The target is a type II toxin-antitoxin system RelE/ParE family toxin from Maricaulis.

Target sequence: MKRVRWSSRAGRDMTEAHDFIAQDDADAALRMILTVESATEYLLTYPSMGRQGRLKNTRELVIPHLPYLIVYRSASSEVEILRLLHTSRDRSK

Starting nanobody binder, numbered sequentially along the chain: QVQLVESGGGLVRPGGSLRLSCAASGSTSLIRAMGWYRQAPGKQRELVARIFLLGNKLYADSVKGRFTISRDNAKNAVYLQMNSLKPEDTAVYYCNAITTVRGITQYWGQGTQVTVSS

The predicted pose of the binder on its target:
């Protein structure tokens, strides 16, 4: 069965993004995480819906209505989330 | 409908450890996150730790490195391992669960007392 897996780096990205938002709005920080997780579940059904990524064998999914994208790769047994990036601040990373 | 039952609270000396447990029942397939809040007398309830369905975890700064949240999906349970306990950790600890079917809905347990004292 195919599953979503978050890398250690992506988990740290998520915590950093959450903490940044929560300084001003804890409810918005929670909504951001729940929205991102819901979007990653769609990748189990539609693994190619993201655009081609900057790194080999990666794809990027822009999160609707949020200034974030995920970098991921898809394999037969899993979708691995590699990064969560802010679309205007983190694109160089 | 989600029901939450906490256990594992108690009295412990500074530097000690406790493990809290929270069992969920009812519509548990709808749960997207579970976690722990705490409230000391005269203070606002604060988030301690949360674990999301896909495995992401959050911790309050005051407990990072000392507390670990984990879950057992088969039992619909979450746990909070609390190490290196300090008097300022004294509070009622509440289990929390989140569903998102019609917006964010939060469910709360009745709370379990944790007291850290000499």

Every structure and effect described here is computed, not measured.

Q: In which direction is the binder's affinity predicted to move with R32→H / L54→Q / L58→F?

A: Downward; affinity likely drops. In CDR1, position 32 trades a salt bridge with target E41 for packing on L34 and a hydrogen bond to E37. In CDR2, Q54 loses leucine's packing against target E37 and E41, while F58 adds target M14. The pose also shifts, and no single substitution can be blamed.

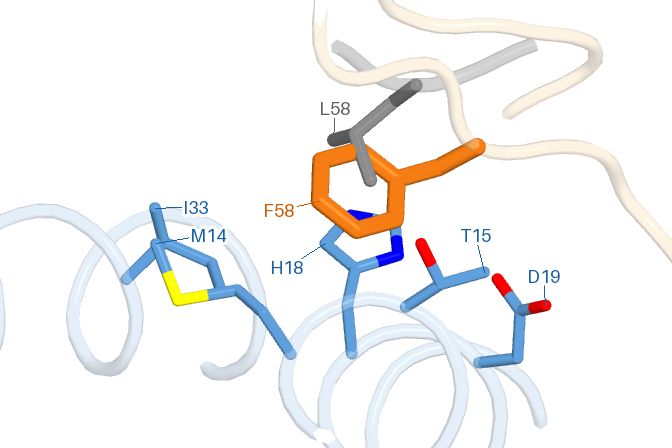
L58→F near target M14, T15, H18 and I33, with the old side chain gray, the new one orange and target residues blue. Here and below, any dashes link polar atoms that lie close in one sampled model; the description keeps to bonds found in a majority of the models.

Q: For predicted binding, is R32→Y / L53→R a gain, a loss or neutral?

A: A large loss. Tyrosine cannot keep the salt bridge to target E41, and arginine replaces a CDR2 leucine that only grazes target E37 and E41. The variant cannot be placed reliably, so its contacts are unknown.

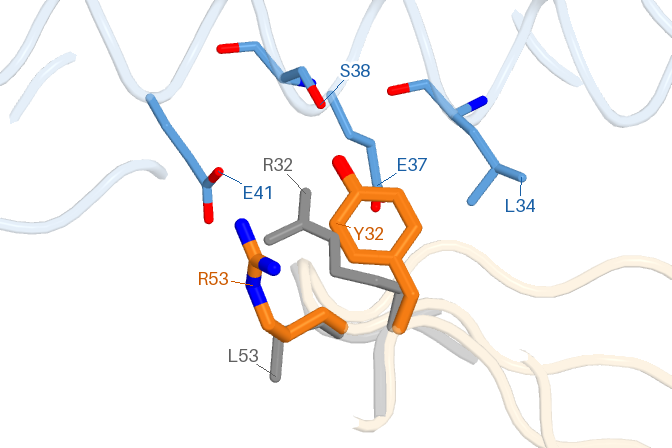
R32→Y / L53→R overlaid on the earlier pose, near target L34, E37, S38 and E41.

Q: Would N56→L / I104→D be expected to bind differently from the running best?

A: Yes, more strongly, and both substitutions carry forward. In CDR2, position 56 keeps target M14 but exchanges W6 and a hydrogen bond to E37 for I33, plausibly a good nonpolar match for leucine. In CDR3, D104 gives up packing on target L30, R31 and L34. Elsewhere, binder L54 gains a backbone hydrogen bond to target E37, and binder D61 no longer sits near the like-charged target D19. Neither substitution can be credited alone.

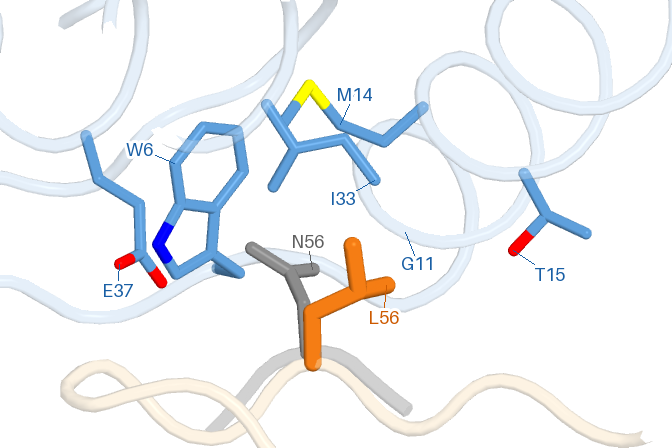
N56→L among target W6, M14, I33 and E37.

Q: Which way should I98→F / V101→F shift affinity?

A: Downward; affinity likely drops sharply. In CDR3, F98 keeps target L30 and adds L34, but F101 loses valine's contact with target S38. Binder D61 again approaches target D19. That repulsion and the added bulk may outweigh the new packing.

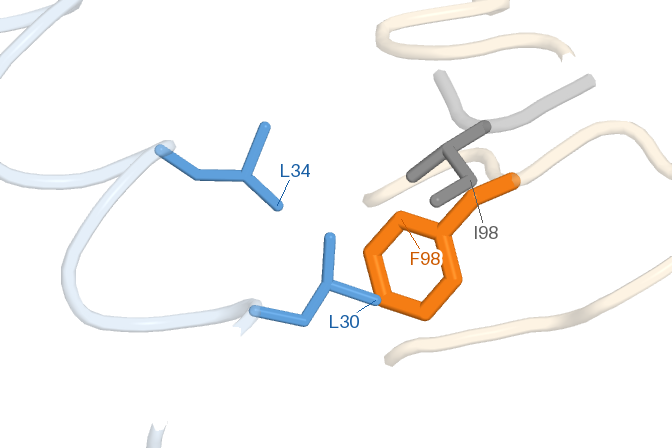
I98→F beside target L30 and L34.

Q: Does L58→H count as a gain, a loss or neutral?

A: A predicted loss. Leucine rests against target T15, H18 and I33, whereas histidine contacts only H18, with a hydrogen bond. That bond seems a poor exchange for broader packing.

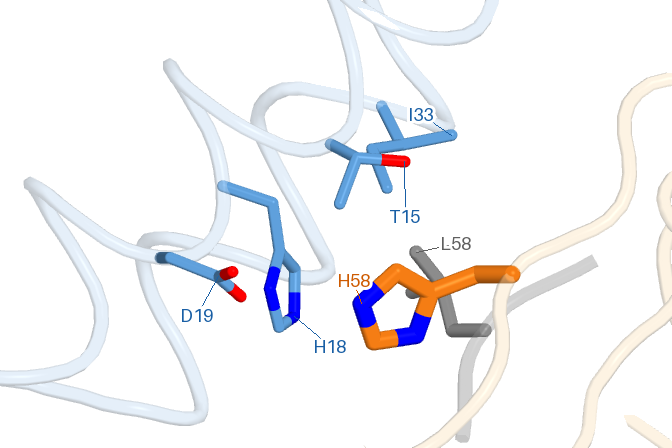
L58→H near target T15, H18, D19 and I33.

Q: Would L53→I / K57→I / V101→S change predicted binding?

A: Yes, it weakens. Binder positions 53 and 57 stay at the fringe, near target E37 and T15 respectively. S101 only brushes the target helix, where valine packs on target S38. That loss may matter, but the contacts explain little.

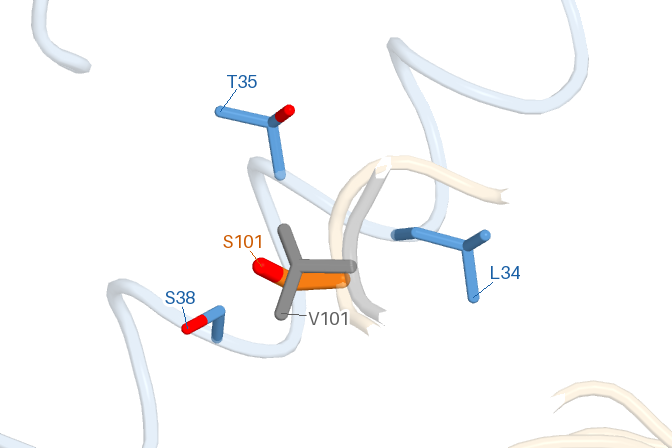
V101→S near target L34, T35 and S38.

Q: Where does G103→D send predicted affinity?

A: Downward. This CDR3 glycine skims target L34, and aspartate finds no lasting partner. Binder D104 gains a salt bridge to target R31, but binder V101 leaves target S38. Losing glycine's flexibility may reshape the loop unfavorably.

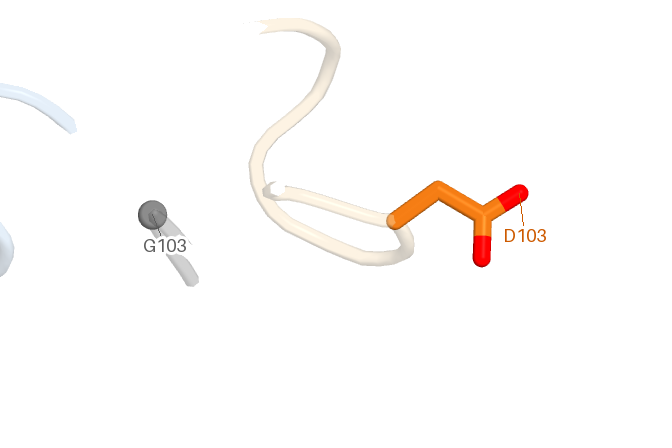
G103→D with the earlier binder overlaid on the new pose and no target residue close enough to draw.

Q: Is L54→F a gain, a loss or neutral for binding?

A: A predicted gain, and it joins the running best. Leucine contacts target V4 and E37, with a backbone hydrogen bond to E37. Phenylalanine gives up V4 and that bond but lies against target W6, M14, I33 and E37, a largely hydrophobic patch that plausibly suits its ring. Binder R32 also gains a salt bridge to target E37.

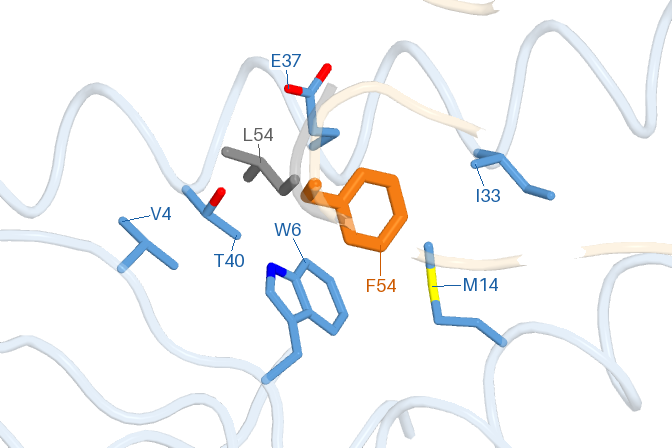
L54→F among target V4, W6, M14, I33 and E37.

Q: Would F54→S bind any differently from the running best?

A: No, essentially no differently in the prediction, so F54 stays. Serine loses target M14 and I33 but keeps W6 and hydrogen bonds to E37 through both backbone and side chain. Target E37 also gains packing from binder F52 and loses its bridge to binder R32. Polar bonds apparently make up for the ring, so size alone does not explain this position.

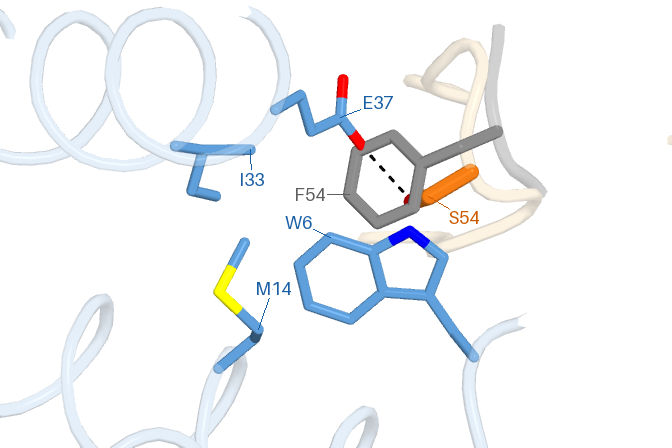
F54→S near target W6, M14, I33 and E37.

Q: In which direction does F54→P / L58→V / G103→S move affinity?

A: Downward; affinity likely falls steeply. P54 retains only target W6, V58 keeps target H18 but loses T15, and S103 has no stable contact. Proline's rigidity and valine's shorter reach may both loosen CDR2, despite a new salt bridge from binder K64 to target D19.

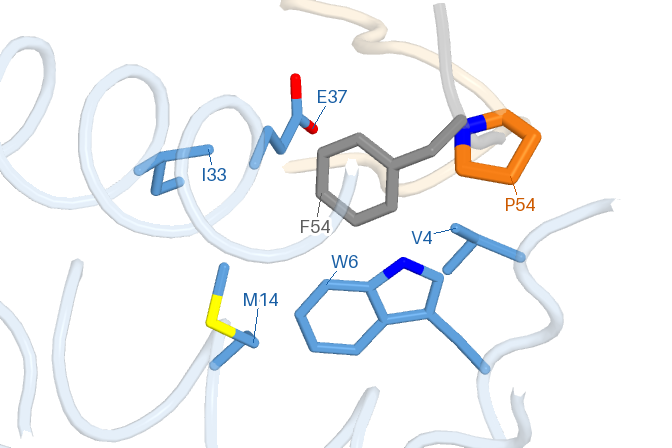
F54→P near target W6, M14, I33 and E37.

Q: How would you label L53→S / T100→V / D104→I: gain, loss or neutral?

A: A predicted gain, and all three carry forward. S53 loses a faint contact with target E37, and V100, like threonine, only grazes target L34. The restored I104 packs against target R31 and L34, where aspartate has no steady partner. This packing may outweigh the lost contacts of binder R32 with target E41 and binder V101 with target S38, though the step does not isolate it.

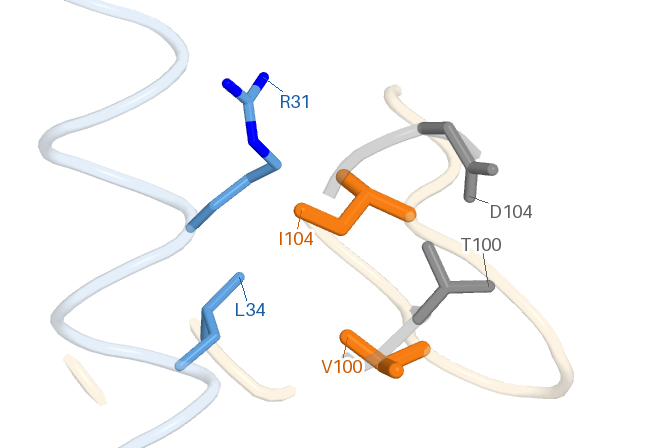
D104→I and T100→V near target R31 and L34.

Q: Would F54→L / L56→F / Q106→D alter the expected binding?

A: Yes, it becomes far weaker. L54 leaves target W6, M14 and I33 and lies along E37 and E41. F56 keeps leucine's target partners, G11, M14 and I33, while D106 in CDR3 loses a glancing contact with target L30. The lost hydrophobic packing is a plausible cause, but any of the three could contribute.

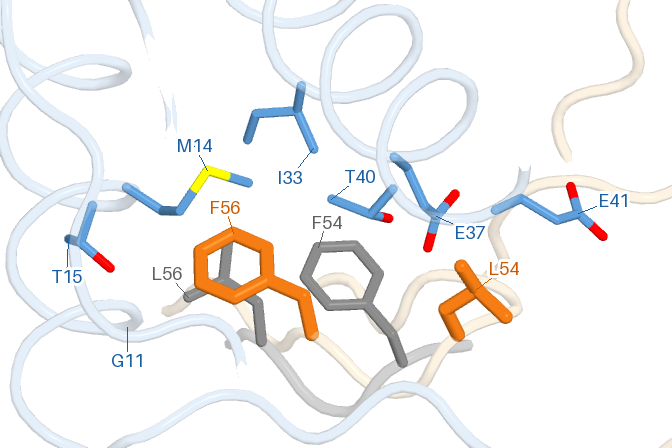
F54→L and L56→F near target G11, M14, I33, E37 and E41.

Q: Which way is affinity expected to go with R32→V / L58→H / I104→F?

A: Downward, likely by a lot. V32 cannot form arginine's salt bridge to target E37, H58 loses target T15, and F104 loses target R31. The pose shifts and binder L56 parts from target G11 and M14, so the damage appears widespread.

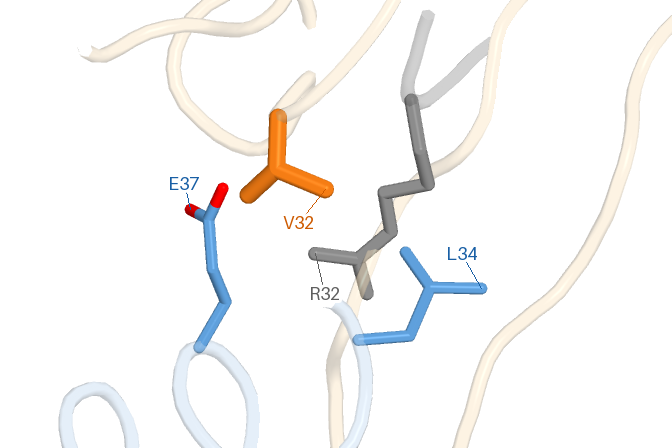
R32→V beside target L34 and E37.

Q: Gain, loss or neutral: which describes L56→F / K57→I?

A: A predicted loss. F56 adds target T15 to leucine's contacts, while I57 loses lysine's light touch on that same residue. Binder R50 also comes off target L30, suggesting a change in how the binder sits.

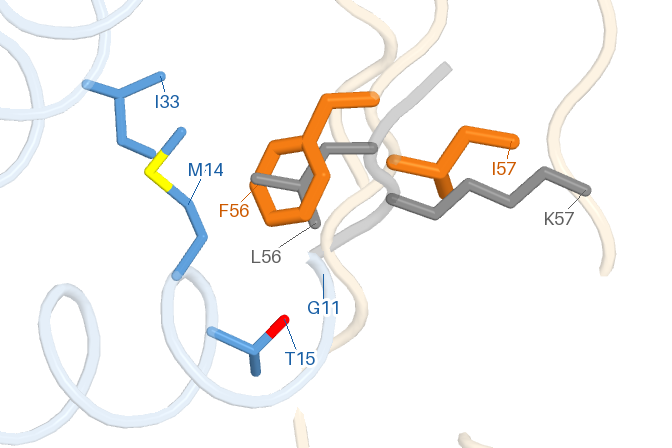
L56→F / K57→I near target G11, M14, T15 and I33.

Q: Would L58→S leave the binder binding any differently?

A: Yes, it is predicted to bind much more weakly. Serine hydrogen bonds to target H18 and D19 but loses packing on T15. Binder R50 gains hydrogen bonds too, to target H18 and the A26 backbone. As with histidine here, polar bonds seem unable to replace leucine's nonpolar surface.

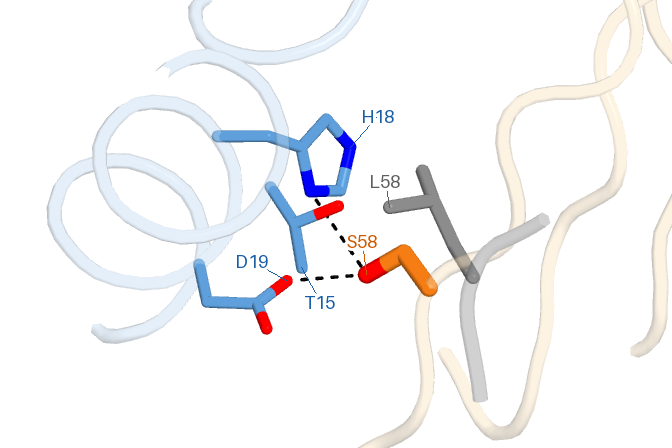
L58→S beside target T15, H18 and D19.

Q: In which direction does L56→F alone shift affinity?

A: Downward; affinity likely drops. The ring again adds target T15 to G11, M14 and I33, and binder R50 again loses target L30, so neither change requires K57→I. Phenylalanine may be too bulky here for the rest of CDR2 to settle.

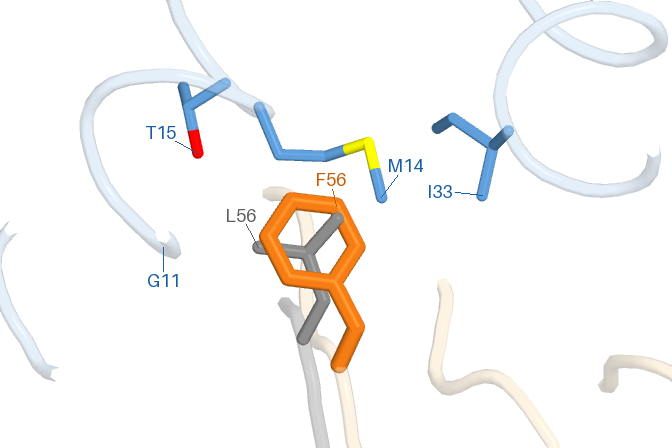
L56→F among target G11, M14, T15 and I33.

Q: Is F54→Y best labelled a gain, a loss or neutral?

A: A large predicted loss. Tyrosine leaves target W6, M14 and I33, instead packing and hydrogen bonding at E37 and E41. Binder L56 also loses target G11 and I33. Since serine is tolerated, the trouble is probably a hydroxyl at the tip of a large ring, which the hydrophobic patch may not accommodate.

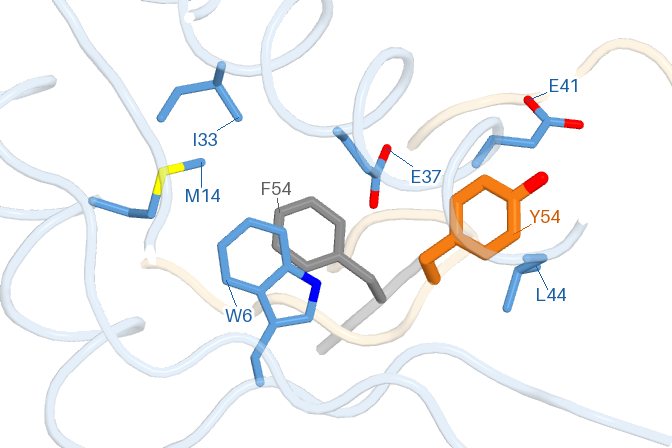
F54→Y near target W6, M14, I33, E37 and E41.

The overall best carries L53→S / L54→F / N56→L / T100→V, with I104 restored. It has a confidently modelled interface and is predicted to bind far better than the starting design.

Final sequence: QVQLVESGGGLVRPGGSLRLSCAASGSTSLIRAMGWYRQAPGKQRELVARIFSFGLKLYADSVKGRFTISRDNAKNAVYLQMNSLKPEDTAVYYCNAITVVRGITQYWGQGTQVTVSS

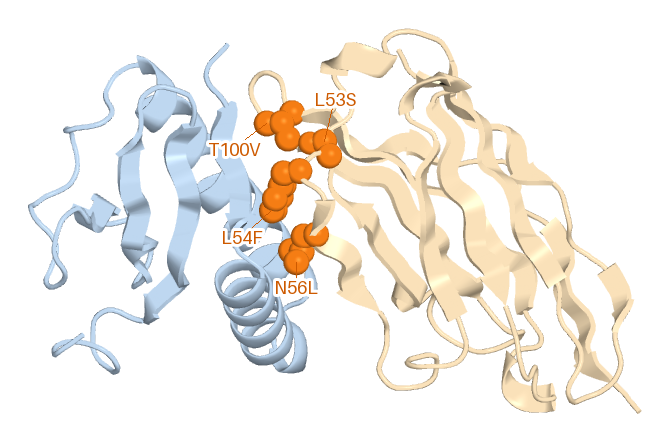
The final complex, with the target pale blue, the binder pale orange and side chains that differ from the start as orange spheres.

The predictions favor a binder that covers the target's helices with well-fitted nonpolar side chains, chiefly from CDR2. Binder F52 lies on target L30, I33 and L34, with binder R50 also on target L30. Position 54 favors phenylalanine against target W6, M14 and I33, although serine bonded to target E37 does about as well. Leucine is favored at 56, against target G11, M14 and I33, and at 58, against target T15 and H18. Binder I104 packs on target R31 and L34, and binder R32 pairs its positive charge with target E37, though neither is tested alone.

The predictions disfavor tyrosine at binder position 54, phenylalanine at 56, histidine or serine at 58, and aspartate at 103. They give little reward for an extra contact or hydrogen bond that costs existing packing.